Scientist: A tyrosine on one of the target's strands sits beside a helix bearing valine and isoleucine, with arginines around the edges. That is our site on a BlaI/MecI/CopY family transcriptional regulator from Actinomycetes.

The target sequence is: MDADPDDLAGRGDSPDRGERRRPGGLEAVILTALRDAGRSLTPGQVRDLIAPEGGLSYSAVVTTLIRLHKKQAVTRRREGRSYRYGALVDAAGLVAQRMSALLNAEADHATVLRRFVHELDAGDEELLRRLLTDESGGPGADR

The starting minibinder, 65 residues long, is: RRRRLSGEERAEYIALYNEARELINRIFGDDPDLRQELLEAAEEALEEGDIPELRYLIRFLKEQQ

Co-folded model of the target and the binder:
Amino acid sequence: MDADPDDLAGRGDSPDRGERRRPGGLEAVILTALRDAGRSLTPGQVRDLIAPEGGLSYSAVVTTLIRLHKKQAVTRRREGRSYRYGALVDAAGLVAQRMSALLNAEADHATVLRRFVHELDAGDEELLRRLLTDESGGPGADR
Amino acid sequence: RRRRLSGEERAEYIALYNEARELINRIFGDDPDLRQELLEAAEEALEEGDIPELRYLIRFLKEQQ
Repeated sequence: MDADPDDLAGRGDSPDRGERRRPGGLEAVILTALRDAGRSLTPGQVRDLIAPEGGLSYSAVVTTLIRLHKKQAVTRRREGRSYRYGALVDAAGLVAQRMSALLNAEADHATVLRRFVHELDAGDEELLRRLLTDESGGPGADR
Repeated sequence: RRRRLSGEERAEYIALYNEARELINRIFGDDPDLRQELLEAAEEALEEGDIPELRYLIRFLKEQQ
């Protein structure tokens, strides 16, 4: 029933490490791949990133991308002779996605965050502090 | 699944391929680039003899009607 239940280590560990199950959660896996890529990808490129060893059909990727586009969860455009799909994010959103991916690649989030905050300049540190205490328009709180 | 197909299985997957092609052309006639992507997926499944793949594609196409 759950789309991708076992070994959801993607938040605190290497992503997609434990169970190599294909069914369920393909939409989430594709969305993650598009966000991590930070650029538009063809369905073939998406398949190659998600299942470099094979085992994922081209039609499964294409049909899922079509469904995501109908839900307005991805962008689609023709560039040259290829359809390309991209994550639905603005430029700041792309940077934020990359920052989240870097953090999630580490098992010890607390240490990473402590060091990140320590390296902020004073202006950014103050801005971050205000954002975290003011949740009305703040980052990540309403997701 | 690449397998050698019996005569009955060959007839079945050819029929499924033709059904998929008809659905694709009818449903996505106004989107030639998407139509072409789906036709390529059907052709790949045909070339590999992957009957479950063709059935999956047809189910998806029928959902789009």

Colleague: All structures and binding outcomes here are computational estimates, and none has been measured. The tyrosine is Tyr83. The binder's second helix lays Leu34 against target Ile66 and Tyr83, and Leu38 against target Val62 and Ile66. Its third helix sets Phe60 against target Thr63, Ile66 and Arg67. Each variant is compared with the parent, the best design so far.

Scientist: Suppose Glu37His, Glu44Asp and Glu53Asp are introduced into the binder. What happens to its binding?

Colleague: Little change is predicted, so the parent stays. His37 adds contacts with target Val62 and Ile66 and a hydrogen bond to Tyr85, but the shorter Asp44 loses the salt bridge to target Arg47. Asp53 holds target Ser59 and releases Ser57. In the shifted pose, gains and losses may cancel.

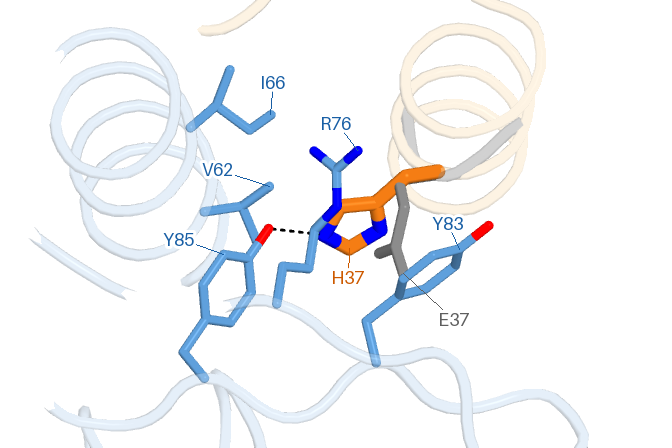
Glu37His near target Val62, Ile66, Tyr83 and Tyr85, with the old side chain gray, the new one orange and target residues blue. Each close-up shows one of several predicted models, with close polar atoms joined by dashes; some don't hold up in repeat predictions, and the text doesn't count them.

Scientist: What happens if we go with Ala41Leu, Glu44Asp and Tyr56Phe?

Colleague: Predicted binding gets weaker, with no reliable placement of the binder. Leucine may crowd target Tyr58 and Ser59, where Ala41 sits. Asp44 has less reach toward target Arg47, and Phe56 lacks the hydroxyl that bonds to target Thr63.

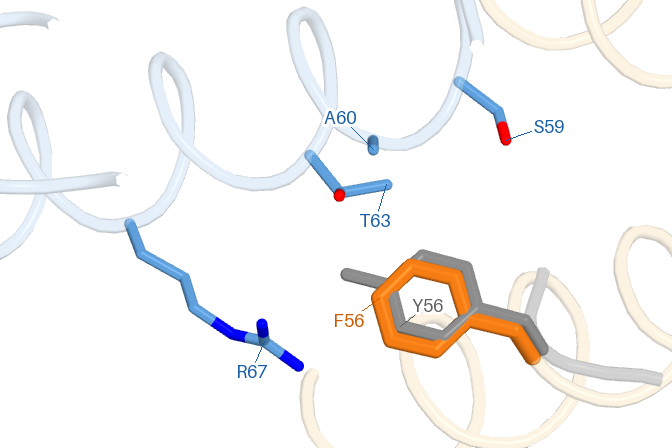
Tyr56Phe, overlaid on the parent's pose near target Thr63 and Arg67.

Scientist: Following Leu34Ala, Leu38Phe and Gln64Val, how does the binder compare with the parent?

Colleague: It is predicted to bind worse, and its pose is uncertain. Shrinking one leucine and enlarging the other may spoil the fit around target Ile66, while valine cannot reproduce Gln64's hydrogen bond to target Lys70.

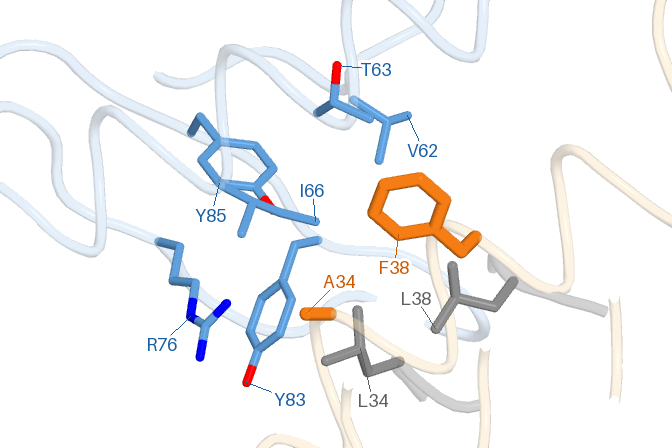
Leu38Phe and Leu34Ala near target Val62, Ile66 and Tyr83.

Scientist: Suppose we introduce Leu34Met, Glu37Val and Ala41Leu?

Colleague: Binding is expected to weaken. All three lie along the second helix, which runs from target Tyr83 to Tyr58. No dependable pose emerges, but hydrophobic side chains alone seem insufficient on this face.

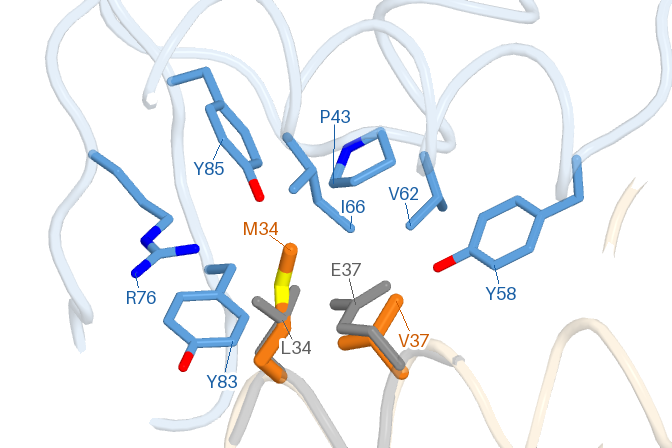
Glu37Val and Leu34Met, overlaid on the parent's pose near target Val62, Ile66 and Tyr83.

Scientist: What if we go with Leu34Met, Ala41Gly and Phe60Ser?

Colleague: Computed binding weakens, and the arrangement is unresolved. Serine removes the ring covering target Thr63, Ile66 and Arg67, methionine alters another contact with Ile66, and glycine removes a methyl beside target Tyr58. Their effects cannot be separated here.

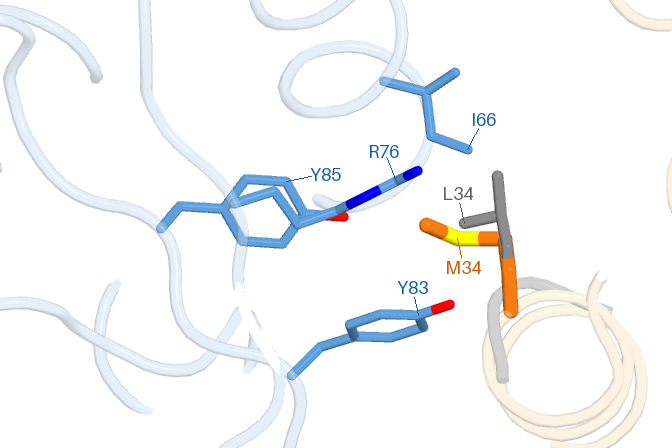
Leu34Met, overlaid on the parent's pose near target Ile66 and Tyr83.

Scientist: After Asp33Ser and Leu38Tyr, how does it compare?

Colleague: It is predicted to bind worse, with no trustworthy pose. Serine gives up Asp33's salt bridge to target Arg78, and tyrosine may be too large and polar for the space beside target Val62 and Ile66.

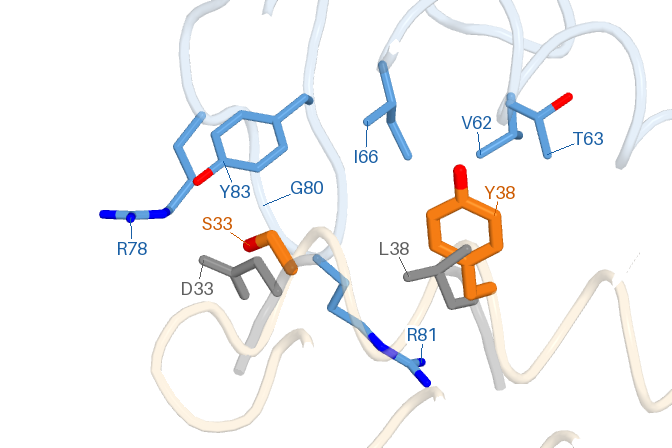
Leu38Tyr and Asp33Ser near target Val62, Ile66 and Arg78.

Scientist: Suppose the only substitution is Glu53Lys?

Colleague: Binding is expected to weaken. Glu53, on the third helix, accepts hydrogen bonds from target Ser57 and Ser59. The variant cannot be placed reliably, but lysine cannot accept those bonds, and its positive charge may suit the start of a target helix poorly.

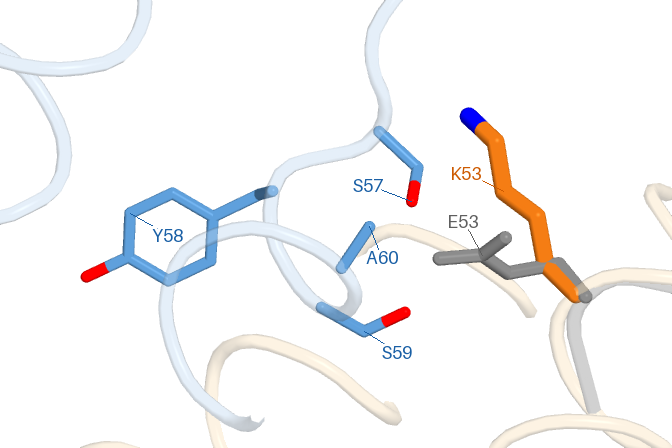
Glu53Lys, overlaid on the parent's pose near target Ser57 and Ser59.

Scientist: What happens with Ala41Gly alone?

Colleague: Predicted binding improves greatly, and this becomes the parent. Alanine's methyl rests against target Tyr58 and Ser59, whereas glycine only grazes them. The binder shifts, and its Glu37 gains contacts with target Pro43 and Val62 and a hydrogen bond to Tyr83's backbone. Removing the methyl plausibly lets the helix settle better. The earlier loss with this glycine therefore points to its companions, Leu34Met and Phe60Ser.

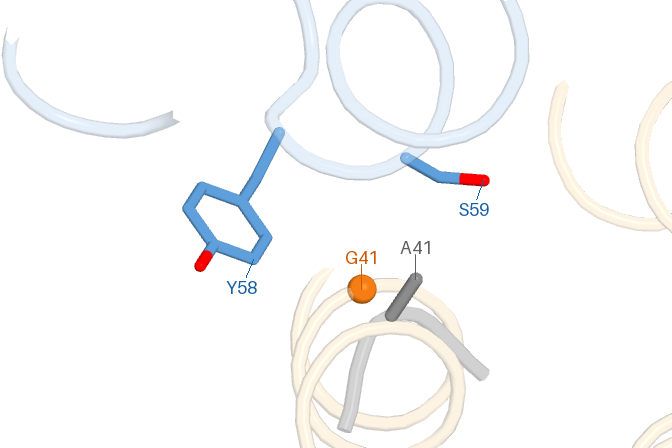
Ala41Gly beside target Tyr58 and Ser59.

Scientist: Following Asp31Glu and Tyr56Trp, how does it compare with this parent?

Colleague: It is predicted to bind far worse. In the parent, the loop residue Asp31 pairs with target Arg78 and bonds to Tyr83, while binder Tyr56 touches target Arg21 and bonds to Arg67. Both replacements are larger and may disrupt that geometry, though no clear pose confirms it.

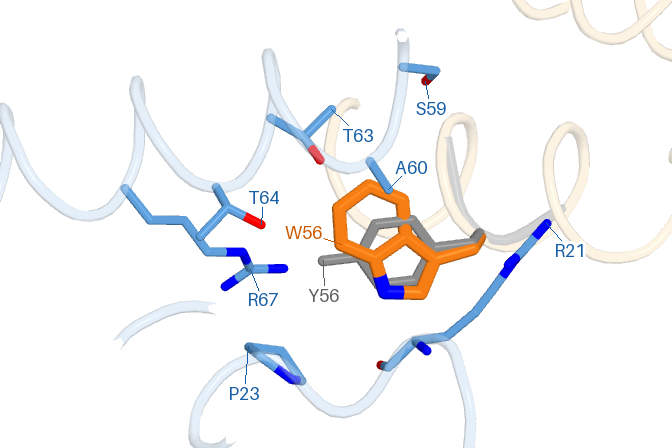
Tyr56Trp, overlaid on the parent's pose near target Arg21, Thr63 and Arg67.

Scientist: Suppose we introduce Tyr56Phe and Glu63Asn?

Colleague: Binding is expected to weaken. Both substitutions remove a link to target Arg67: Phe56 loses the hydrogen bond and Asn63 the salt bridge. The pose shifts, and the result suggests that this arginine benefits from polar partners.

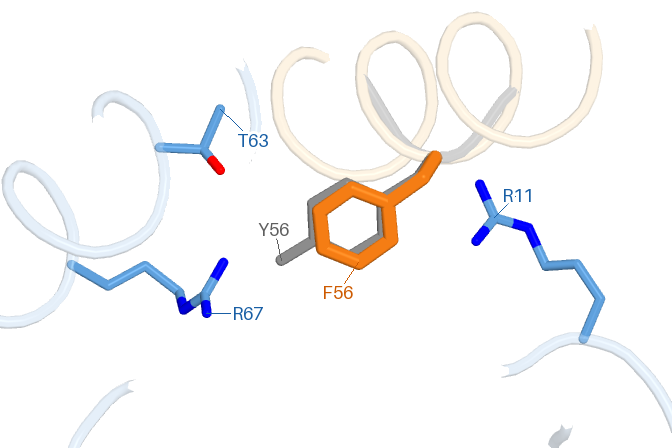
Tyr56Phe near target Thr63 and Arg67, with the parent overlaid on the new pose.

Scientist: What if we go with Gln36Trp and Glu40Met?

Colleague: Predicted binding is roughly unchanged, so neither is kept. Trp36 reaches target Arg81, where glutamine has no lasting contact, and Met40 lies against target Tyr58 as glutamate does. The added contact brings no evident benefit.

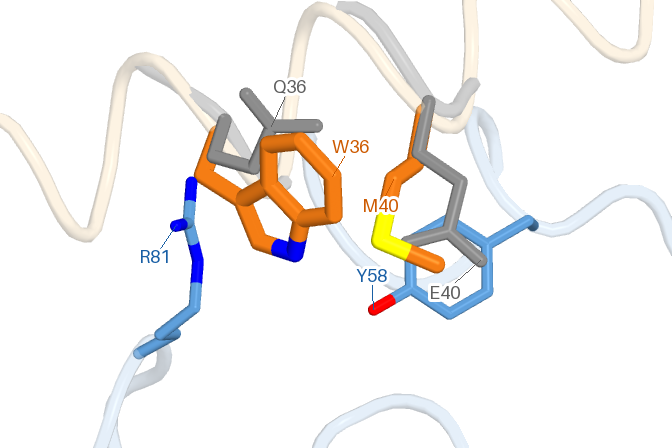
Glu40Met and Gln36Trp near target Tyr58 and Arg81, with the parent overlaid on the new pose.

Scientist: After Leu34Ile, Glu37Asp and Leu38Ala, how does it compare?

Colleague: It is predicted to bind far worse, without a convincing pose. Ala38 may leave a gap over target Val62 and Ile66, and Asp37 may fall short of target Tyr83's backbone. Ile34 branches closer to its own backbone than leucine does, which could alter the fit against target Ile66 and Tyr83.

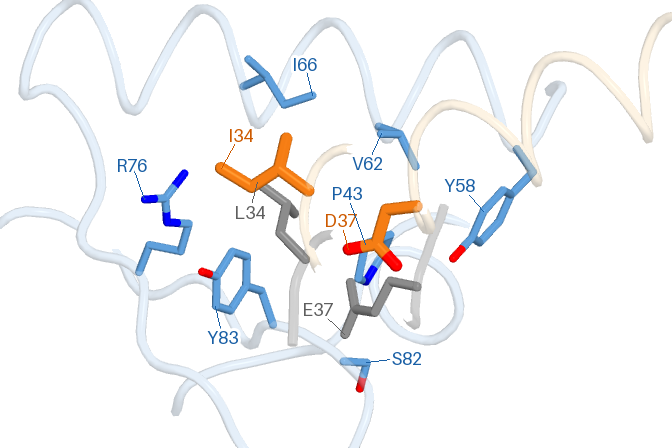
Glu37Asp and Leu34Ile near target Pro43, Val62, Ile66 and Tyr83.

Scientist: Suppose we introduce Leu34Tyr, Glu53Asp and Phe60Leu?

Colleague: Modelled binding is far worse. Tyr34 leaves target Tyr83 for His69, Lys70 and Arg76. Leu60 keeps target Thr63 but loses Ile66 and Arg67, and Asp53 keeps the target serines but loses Arg20 and Ala60. As the binder moves, its Glu37 gains contacts while Asp31 loses target Arg78 and Tyr83. The new contacts apparently cannot replace the old.

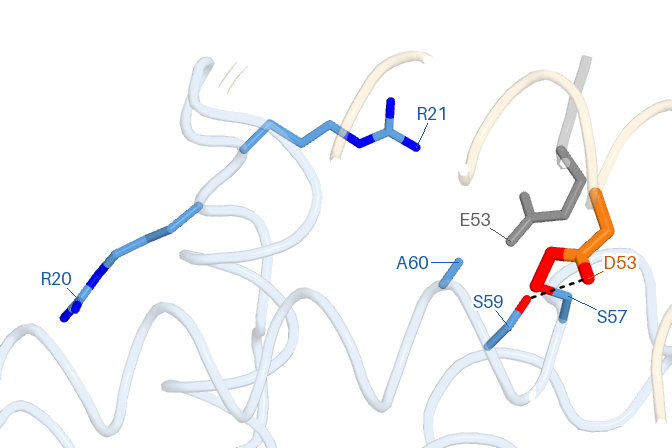
Glu53Asp near target Arg20, Ser57, Ser59 and Ala60.

Scientist: What happens if we go with Gln36Tyr, Glu40Arg and Glu53Asp?

Colleague: Predicted binding improves, and all three pass into the new parent. Tyr36, like the glutamine, has no persistent partner, and Arg40 rests against target Tyr58 as glutamate does. Asp53 keeps only the hydrogen bond to target Ser57, giving up Arg20, Ser59 and Ala60. The pose shifts, but these contacts do not explain the gain, and no single substitution can take the credit.

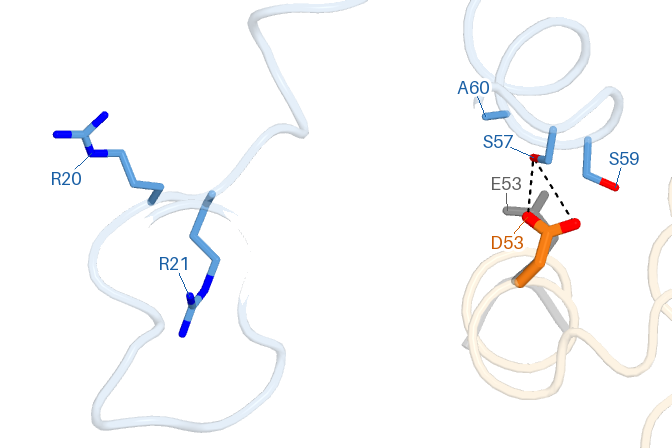
Glu53Asp with target Arg20, Arg21, Ser57 and Ser59 around it.

Scientist: Following Asn18Lys and Glu37Leu, how does it compare with that parent?

Colleague: It is predicted to bind worse. Position 18, on the first helix, has no lasting contact in either form. Leu37 still touches target Pro43 and Val62 and adds Tyr83, but it loses the hydrogen bond that this parent's Glu37 makes to target Tyr58. A polar tip may matter here as well as packing.

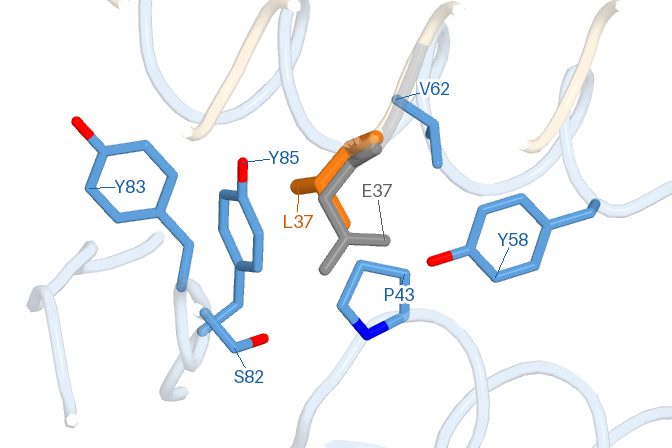
Glu37Leu near target Pro43, Tyr58, Val62 and Tyr83.

Scientist: Suppose we introduce Leu34Val, Glu37Leu and Pro52Ala?

Colleague: Binding is expected to weaken sharply. The smaller Val34 keeps target Ile66 but no longer reaches Tyr83. Leu37 trades target Pro43, Val62 and Tyr58 for Tyr83 and Tyr85, while position 52 has no regular partner before or after. The binder shifts, pulling its Asp31 off target Tyr83 and its Leu38 off target Val62, so the central packing seems disturbed despite new contacts elsewhere.

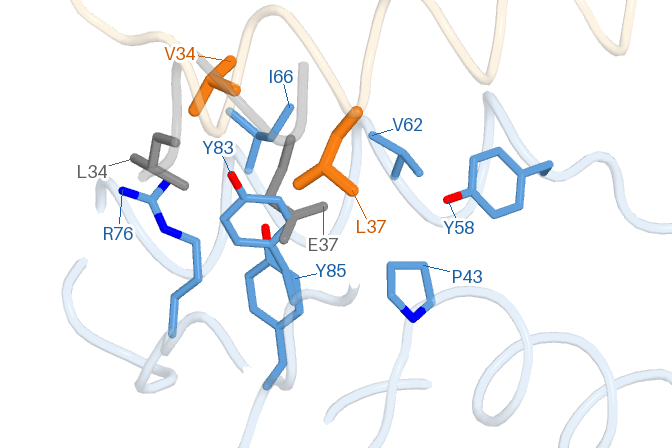
Glu37Leu and Leu34Val near target Val62, Ile66, Tyr83 and Tyr85.

Scientist: What happens if we go with Asp33Gly and Gln64Glu?

Colleague: Computed binding improves, and this variant becomes the parent. Glu64, at the end of the third helix, turns a hydrogen bond with target Lys70 into a salt bridge. Gly33 surrenders the salt bridge to target Arg78 and only brushes that region, but its neighbors gain: Asp31 pairs with target Arg76, Tyr36 meets target Ser82, and Glu37 meets target Tyr83. The new charge pair, the extra room or both may be responsible.

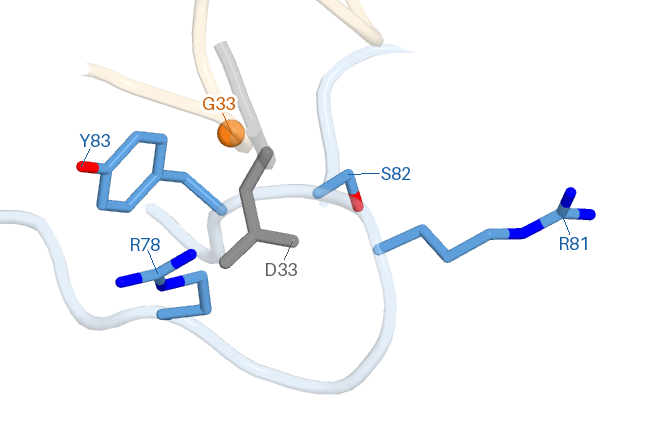
Asp33Gly near target Arg78, Arg81, Ser82 and Tyr83.

Scientist: After Leu57Asp and Phe60Leu, how does it compare?

Colleague: It is predicted to bind far worse. Asp57 forms a hydrogen bond to target Ser59, which leucine only skims. But Leu60 hardly reaches target Thr63 and loses Ile66 and Arg67, and in the shifted pose binder Glu37 loses its packing on target Tyr83 and Tyr85. Both variants with Leu60 fare badly, suggesting that the aromatic ring matters.

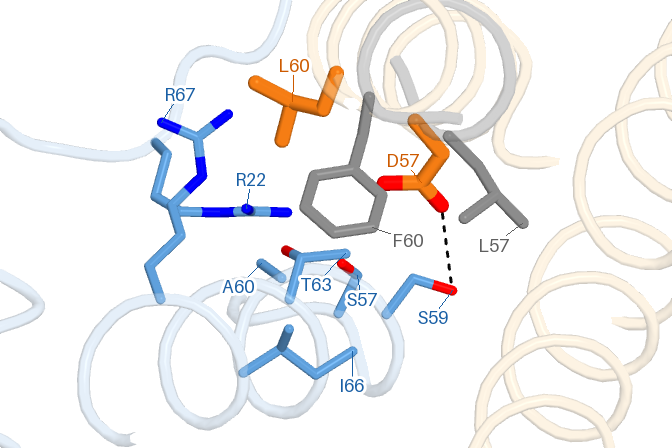
Phe60Leu and Leu57Asp near target Ser59, Thr63, Ile66 and Arg67.

Scientist: Suppose we introduce Gly33Phe, Leu57Phe and Phe60Met?

Colleague: Predicted binding drops a great deal. Phe33 spreads over target Arg78, Arg81, Ser82 and Tyr83, and Phe57 presses against target Ser59 and Thr63, both making more contact than before. Yet Met60 retains only target Thr63, and binder Glu37 loses its hydrogen bonds to target Tyr85 and the Tyr83 backbone. Rings added elsewhere apparently do not make up for those losses.

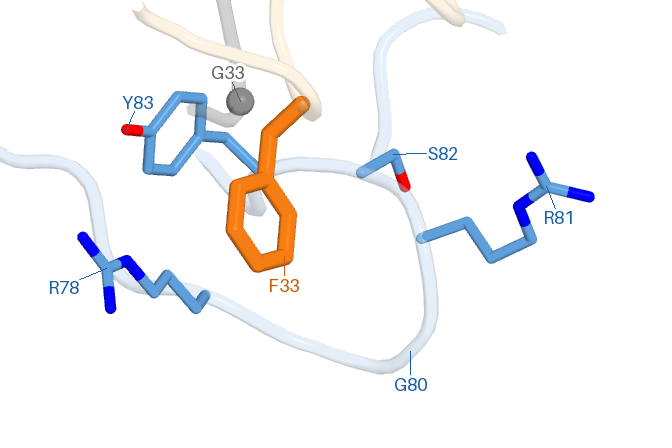
Gly33Phe near target Arg78, Arg81, Ser82 and Tyr83.

Scientist: Which design comes out best overall?

Colleague: The one carrying Asp33Gly, Gln36Tyr, Glu40Arg, Ala41Gly, Glu53Asp and Gln64Glu. It is predicted to bind far better than the starting design, and its interface is modelled with confidence.

Its sequence is: RRRRLSGEERAEYIALYNEARELINRIFGDDPGLRYELLRGAEEALEEGDIPDLRYLIRFLKEEQ

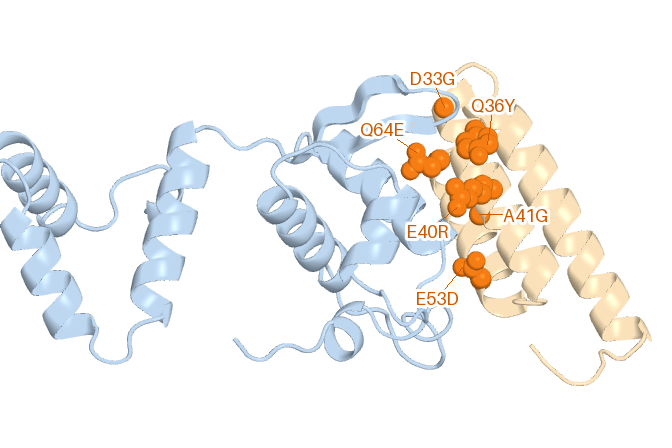
The whole final complex, with the target pale blue, the binder pale orange and the side chains that differ from the start as orange spheres.

Scientist: So what does this target want from a binder?

Colleague: The predictions favor a closely fitted hydrophobic center, with binder Leu34, Leu38 and Phe60 gathered around target Ile66. Every variant that alters one of them does worse, though always alongside other substitutions. The clearest single gain is glycine at binder position 41, whose backbone bonds to target Ser59 in the final design.

Around that center they favor polar partners. Binder Glu37 offers both length for packing and a tip that bonds to target Tyr85 and the Tyr83 backbone, while binder Tyr56 bonds to target Thr63 and Arg67. Acids at binder positions 31, 44, 63 and 64 meet target Arg76, Arg47, Arg67 and Lys70 respectively, and another at 53 meets target Ser57. Charge matching is not the whole story, since the best design drops Asp33 and tolerates Arg40 near target Arg47.

The predictions argue against lysine at binder position 53, stripping the polar groups from 37, 56 and 63, and reshaping the central leucines or Phe60 in exchange for contacts at the rim.